# Mutating a nanobody against a HEPN domain protein

The target was a bacterial HEPN domain-containing protein, possibly just one domain of it. The site was mostly helical, with many acidic side chains, some hydrophobic ones and a couple of arginines.

Target: MDNKVEYWFSIADYDFETAKAMLETKRYLYVGFMCHQTIEKALKAIIARDCADGELPPKTHDLTKLSIRAKLIDIMSDEQQDFIEELNPLNIEARYPEYKERIAQTLDSEVGQTLIKRTEGLLCWIKEQL

Starting nanobody: QVQLQESGGGLVQAGGSLRLSCAASERDPLTTQMGWFRQGPGKEREFAAAIRLIRGSTYYADSVKGRFTISRDNDKNTVYLQMNSLKPDDTAVYYCAAAFLAFLLYYRSTERYAYWGQGTQVTVSS

A model of the two together, with the target as the first chain:
């Protein structure tokens, strides 16, 4: 139990550090992506707490669905739920290049810094729900 | 590209009501917020109201709070602005706008809206 949760949080933390590295190198598209991945893995850590041995968290990348599955949606603030909505489109892994270009056009240093700050706050809050 | 078409403007006496509509030409899942801006005679374009399309969260300029209500019908790709208790100062061209990747802290900023309608005139006589 604790080992599965620790594993998922450890890779969430790794992705958060990657987001900060992308900000430093002005790779704002990947700041957004890594912020999304940070929260996805943090939510999967909470879900893993209740999983049977050998069972994996859902494979979905939808942070709203994961928040519901983690039983956190009803205690999230309106701001936290709006932030989940803002992060969902930043999962660019399955997106065509045209969408990636559109996303990249909206992201700059100021938005990237804000994403990092809000991601850190939500990550810490999710960890407190253990 | 998303195209926006406003309707519902017109002439109304002070204290009256109008309902504006803004139809979007297509559903774009990355267009997550719509808003209304207005530009009065000799004034800069200013924020009036915005709505986040997924959760329906709403935001208003102080000058219209309590009098204007923004809403959406996602099935019709349409947002509405119900304007009650209209004042002569509400006279303006009202523009519908849509934001690609709407970020919460920037709903008042025109530069964060990628798509704009042609505008509809609202005139409030005394």

The structures and binding effects here all came from prediction, and nothing was measured. Numbering runs sequentially along each chain, not by an antibody scheme, and residues belong to the nanobody unless marked as the target's.

## CDR3 and the neighbouring CDR2 edge

The first mutant combined Y59I and L104I. Tyr59 had hydrogen-bonded to target Asp82, and Leu104's backbone to target Glu86. If both went in, binding was predicted to stay about the same, so the start remained the working design. Ile59 lost its contact, while Ile104 kept the backbone bond and rested against both acids, perhaps compensating.

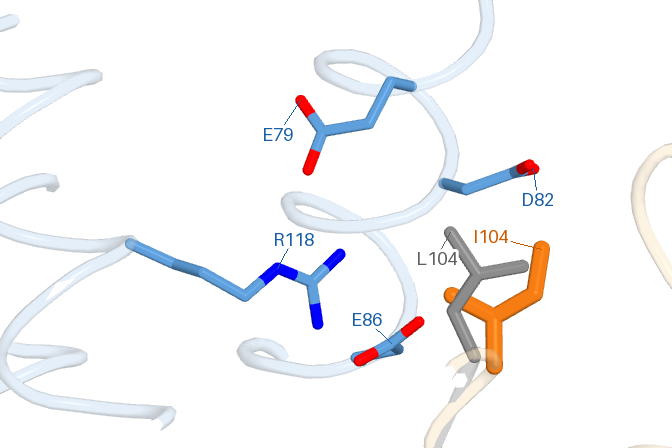
L104I near target Asp82 and Glu86, with the old side chain gray, the new one orange and target residues blue. These views use one predicted model apiece and draw its polar contacts as dashes; the discussion ignores those that don't recur across predictions.

A114K replaced an alanine with no stable target contact. Scoring it suggested essentially unchanged binding, and it was dropped. The lysine found no partner either, probably because it lay outside the interface.

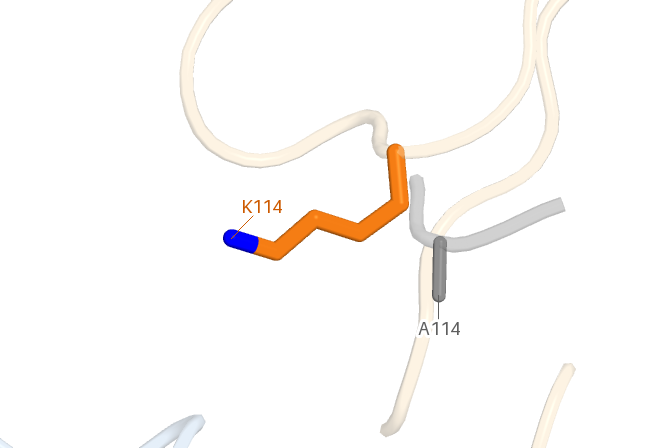
A114K, with no target residue close enough to draw.

S57H, F100D and R112K came together. Ser57 had hydrogen-bonded to target Asp82, Phe100 had covered target Arg102, Ile103 and Thr106, and Arg112 had paired with target Asp108. The mutant was expected to bind about as well as the working design and was not kept. His57 and Lys112 preserved the old interactions, while Asp100 traded packing for a salt bridge to target Arg102.

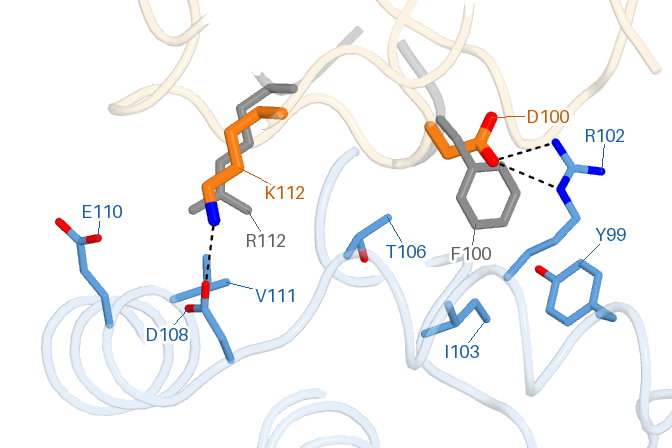
F100D and R112K near target Arg102 and Asp108.

F100D was then paired with Y106F, whose tyrosine had lain against target Glu110 and Val111. When both were introduced, predicted binding improved greatly, making this the working design. Asp100 again bridged to target Arg102, and Phe106 additionally reached target Thr114. Losing the hydroxyl may have seated the ring better, but neither mutation was tested alone.

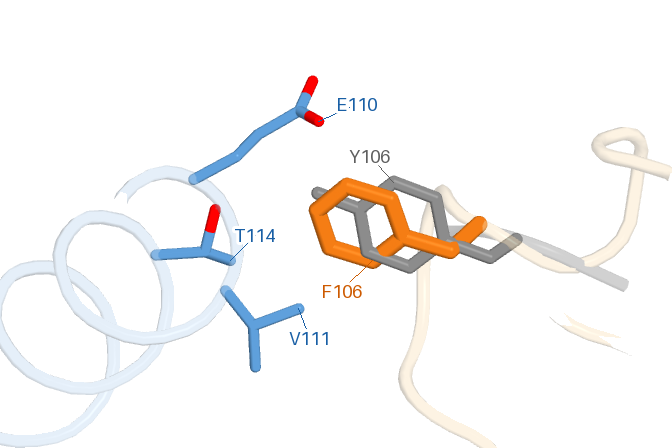
Y106F beside target Glu110, Val111 and Thr114.

S57Q lengthened the side chain that hydrogen-bonded to target Asp82. By the modelling, this mutant probably bound less strongly, and Ser57 stayed. Gln57 leaned on target Asp78 instead, and Arg55 stopped packing against target Asp82, suggesting that glutamine fitted this corner poorly.

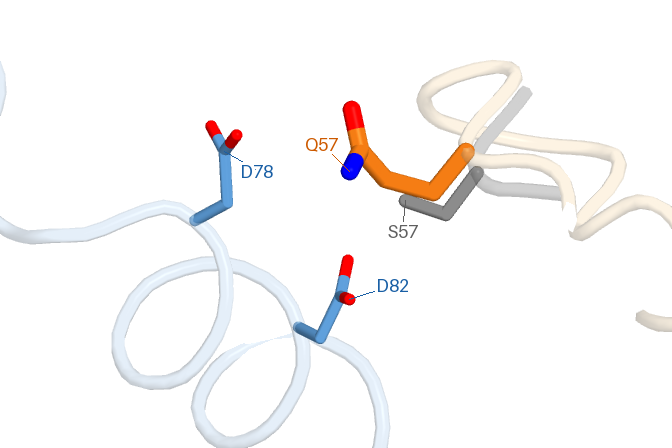
S57Q near target Asp78 and Asp82.

L105D changed a leucine that only grazed target Thr114. If aspartate went there, binding was predicted to improve, and the mutation was carried forward. Asp105 formed a salt bridge with target Arg118, and Leu104 settled against target Asp82 and Phe83. These gains apparently outweighed the links lost from Arg52 to target Glu86 and from Tyr59 to target Asp82.

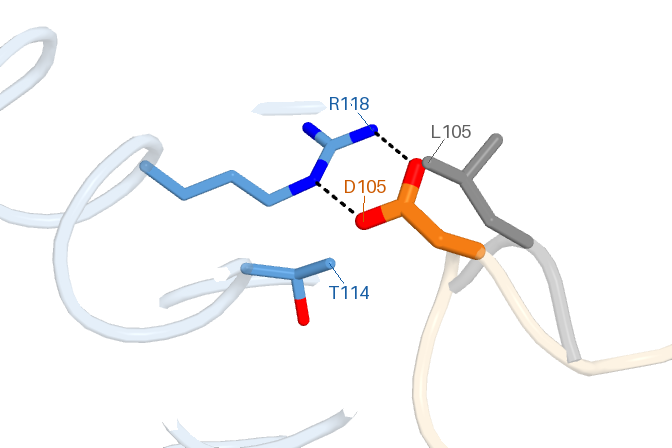
L105D near target Thr114 and Arg118.

## Contacts across the three loops

The next mutant carried L30I, R52Q and F106D. In CDR1, Leu30 had touched target Tyr99 and Arg102; in CDR2, Arg52 had bridged target Asp82 and Glu85; and Phe106 had covered the patch around target Val111. Scoring suggested much poorer binding, and the set was discarded. Ile30 kept its partners, but Gln52 and Asp106 had none. An acid replacing a ring beside target Glu110 was a plausible contributor.

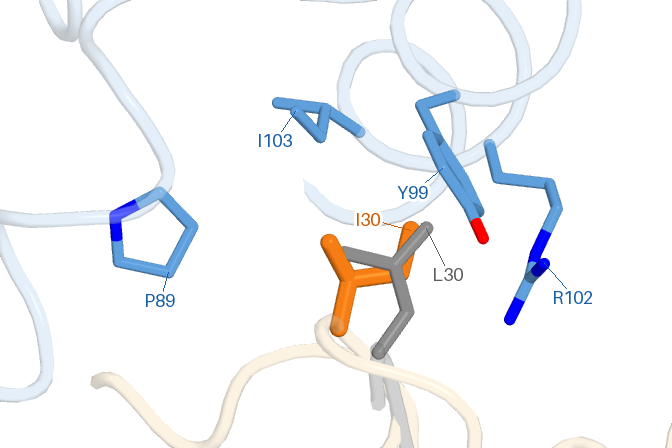
L30I among target Tyr99, Arg102 and Ile103.

L30G and R52Q altered the same leucine and arginine, alongside Y115D, whose tyrosine had brushed target Arg102. This mutant was expected to bind less tightly and was set aside. Gly30 and Asp115 made no lasting contact, Gln52 only skimmed target Glu85, and Asp28 lost its bridge to target Arg102. The cost may have been shared among these losses.

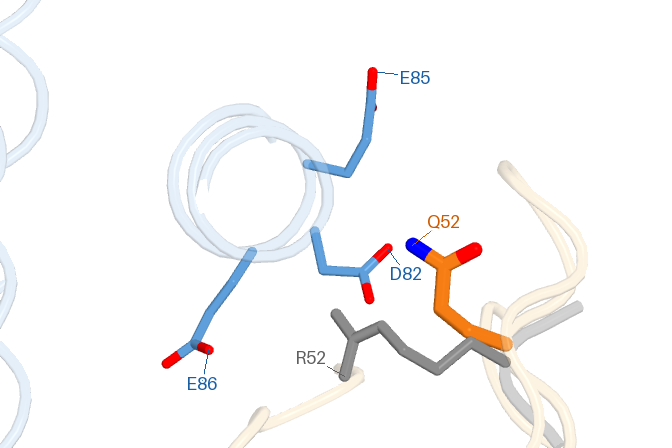
R52Q facing target Asp82, Glu85 and Glu86.

F106A alone removed the ring lying on target Glu110, Val111 and Thr114. When it was introduced, computed binding declined sharply, so Phe106 stayed. Alanine held none of those partners, and Leu104 came away from target Asp82 and Phe83. The ring likely both filled its own patch and steadied the loop.

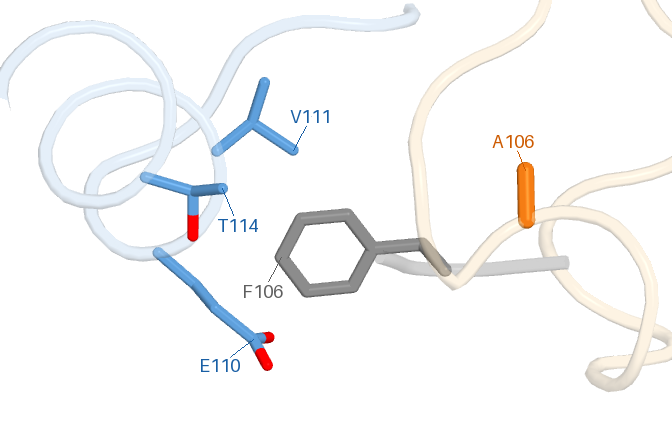
F106A opposite target Glu110, Val111 and Thr114.

R52K, F103M and D105Q changed the arginine at target Asp82 and Glu85, a ring nestled among target Leu107, Val111 and Leu115, and the acid paired with target Arg118. The prediction was that this mutant probably bound far less strongly, and it was rejected. Lys52 bridged to target Glu86 instead, Met103 kept only part of the ring's packing while gaining other contacts, and Gln105 made glancing contacts. Losing the ring and the Asp105 bridge could both have mattered.

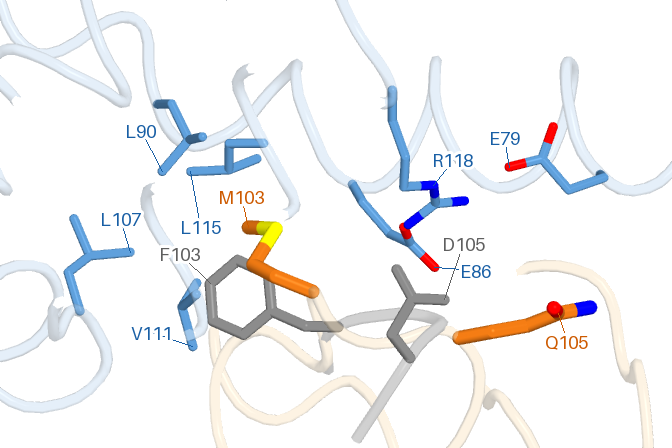
F103M and D105Q near target Val111, Leu115 and Arg118.

R52V and F106Y revisited the CDR2 arginine and the ring on target Val111, while R112N replaced an arginine bridging target Asp108 and Glu110. If all three went in, binding was predicted to weaken greatly, and none was kept. The nanobody could not be placed reliably on the target, so contacts offered no explanation.

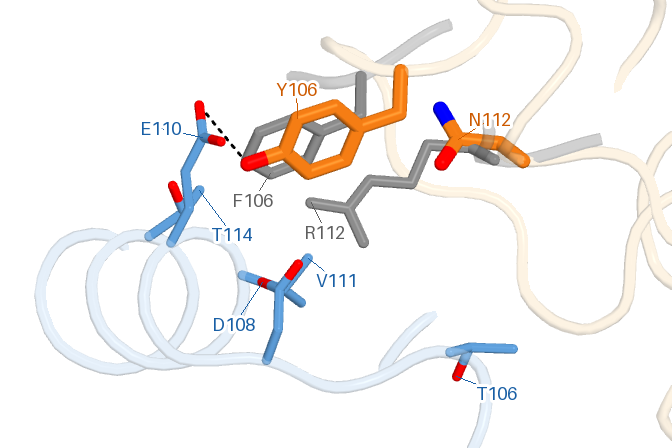
F106Y and R112N with target Asp108, Glu110 and Val111.

D28R reversed the charge of a CDR1 residue paired with target Arg102. Scoring suggested little change in binding, and Asp28 was retained. Arg28 had no steady partner, but Asp100 now also packed against target Arg102, so the lost bridge seemed dispensable.

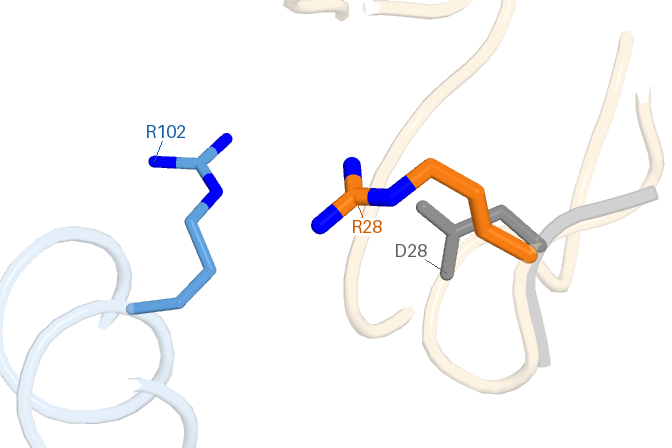
D28R near target Arg102.

R52H came with F103Y, changing the arginine at target Asp82 and Glu85 and the ring that reached target Leu115. The mutant was expected to bind about as well as the working design, which stayed unchanged. His52 only grazed target Glu85, while Tyr103 kept most of the packing and hydrogen-bonded to target Thr106. Either Arg52's salt bridges mattered little, or gains elsewhere offset them.

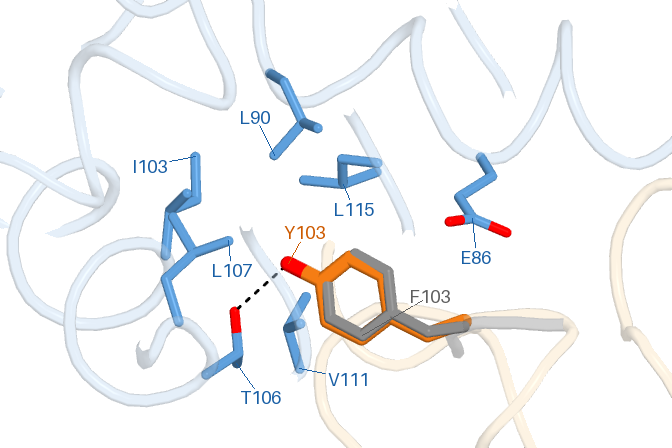
F103Y among target Thr106, Leu107, Val111 and Leu115.

## CDR3 around the target's loop

R112W replaced the arginine bridging target Asp108 and Glu110. When it entered the working design, modelled binding fell steeply, and it was dropped. Trp112 lay against target Thr106 and Val111, while Phe103 and Leu104 lost some packing. Hydrophobic bulk was apparently no substitute for positive charge beside two acids.

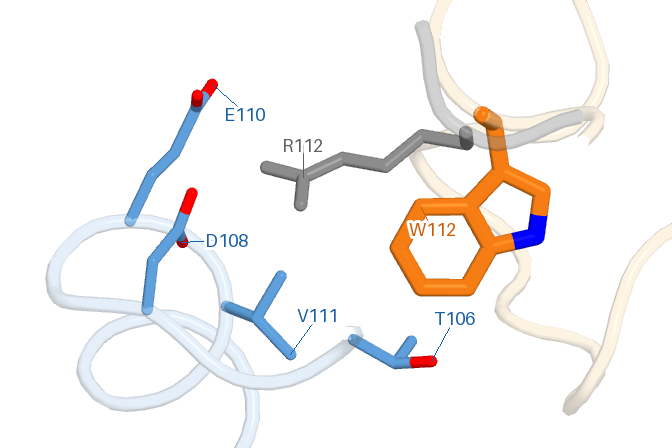
R112W near target Thr106, Asp108, Glu110 and Val111.

L101V, A102G and S109R arrived together. Leu101 had touched target Pro89, Ile103 and Thr106, Ala102 had brushed target Glu86, and Ser109 had lacked a stable partner. This mutant probably bound more strongly, according to the computation, and became the working design. Val101 sat on target Pro89 and Leu90, Gly102 remained a marginal contact, and Arg109 bridged to target Glu110. Thr31 also gained a hydrogen bond to target Arg102. The added charge pair may have helped, though no mutant isolated it.

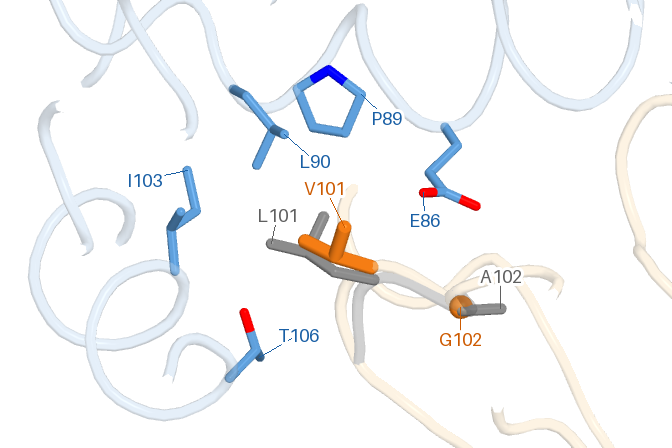
L101V and A102G near target Glu86, Pro89 and Leu90.

## CDR2 and CDR3 along the acidic helix

R52W and F103E replaced an arginine now bonded to the backbone of target Asp82 and the ring between target Glu86 and the hydrophobic cluster. If both were introduced, binding was predicted to weaken severely, so neither was adopted. Trp52 spread over the helix's acids, but Glu103 merely grazed target Thr106. Glutamate likely suited this greasy, acid-flanked spot badly, although the tryptophan may have contributed.

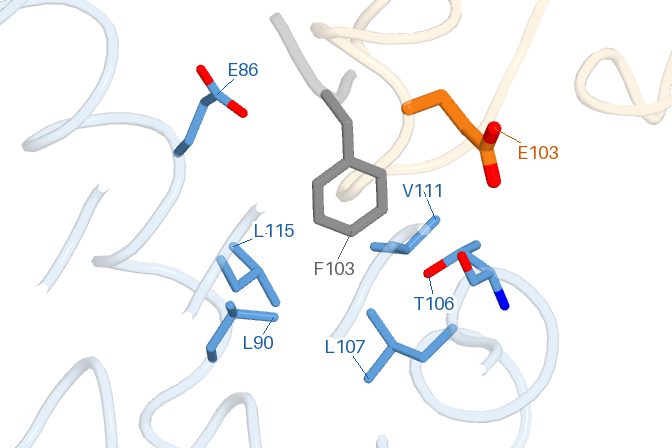
F103E among target Glu86, Thr106, Leu107 and Leu115.

D28E, R52P and D105N altered partners of target Arg102, Asp82 and Arg118, respectively. The mutant was expected to bind far less tightly and was discarded. Glu28 kept its bridge, Pro52 lost contact, and Asn105 rested on target Thr114 without a charge partner. That missing bridge, or proline distorting CDR2, could have been responsible.

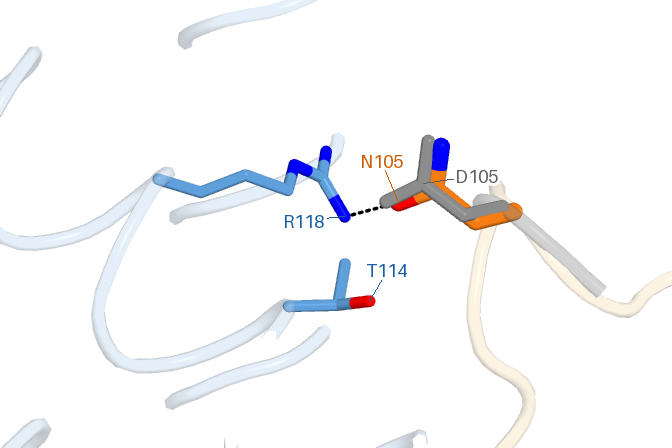
D105N near target Thr114 and Arg118.

R55G, Y59T and D100V were combined. Arg55 had bridged target Asp78, Asp82 and Glu85, Tyr59 had skimmed target Asp82, and Asp100 had paired with target Arg102. Scoring suggested much poorer binding, and the working design stood. Gly55 and Thr59 held nothing, and Val100 offered only packing on target Arg102 and Thr106. The lost charge pairs were the likeliest cause.

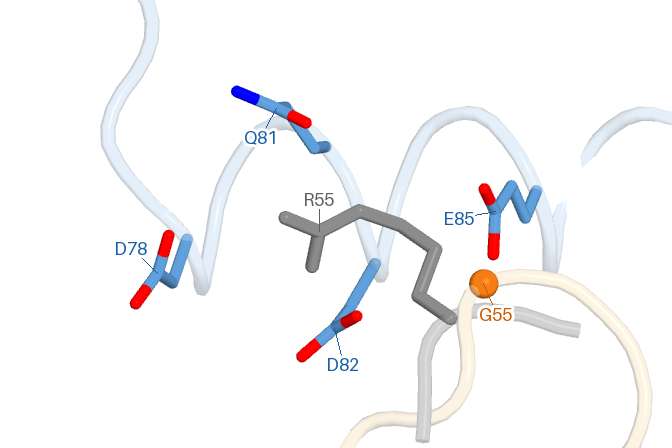
R55G facing target Asp78, Gln81, Asp82 and Glu85.

## The whole interface

The best design carried F100D, L101V, A102G, L105D, Y106F and S109R. It was predicted to bind far better than the start, with a confidently modelled interface.

Final nanobody: QVQLQESGGGLVQAGGSLRLSCAASERDPLTTQMGWFRQGPGKEREFAAAIRLIRGSTYYADSVKGRFTISRDNDKNTVYLQMNSLKPDDTAVYYCAAADVGFLDFYRRTERYAYWGQGTQVTVSS

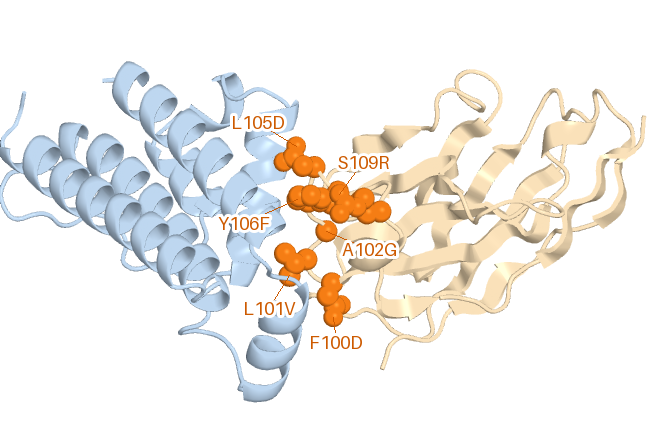
The final complex, with the target pale blue, the nanobody pale orange and side chains that differ from the start as orange spheres.

The predictions favored aromatic rings at nanobody positions 103 and 106, over the hydrophobic patch around target Val111, with complementary charges nearby. That meant arginines at 109 and 112 facing target Asp108 and Glu110, aspartates at 100 and 105 facing target Arg102 and Arg118, and Arg55 plus a hydrogen-bonding Ser57 on the acidic helix.

Single mutations gave the clearest support to Phe106, Arg112, Asp105 and Ser57, while the rest relied on combinations. Positions 28 and 114 looked permissive. The predictions argued against shrinking either ring or swapping it for an acid, putting glutamine at 57, and giving up the charges at 105 and 112.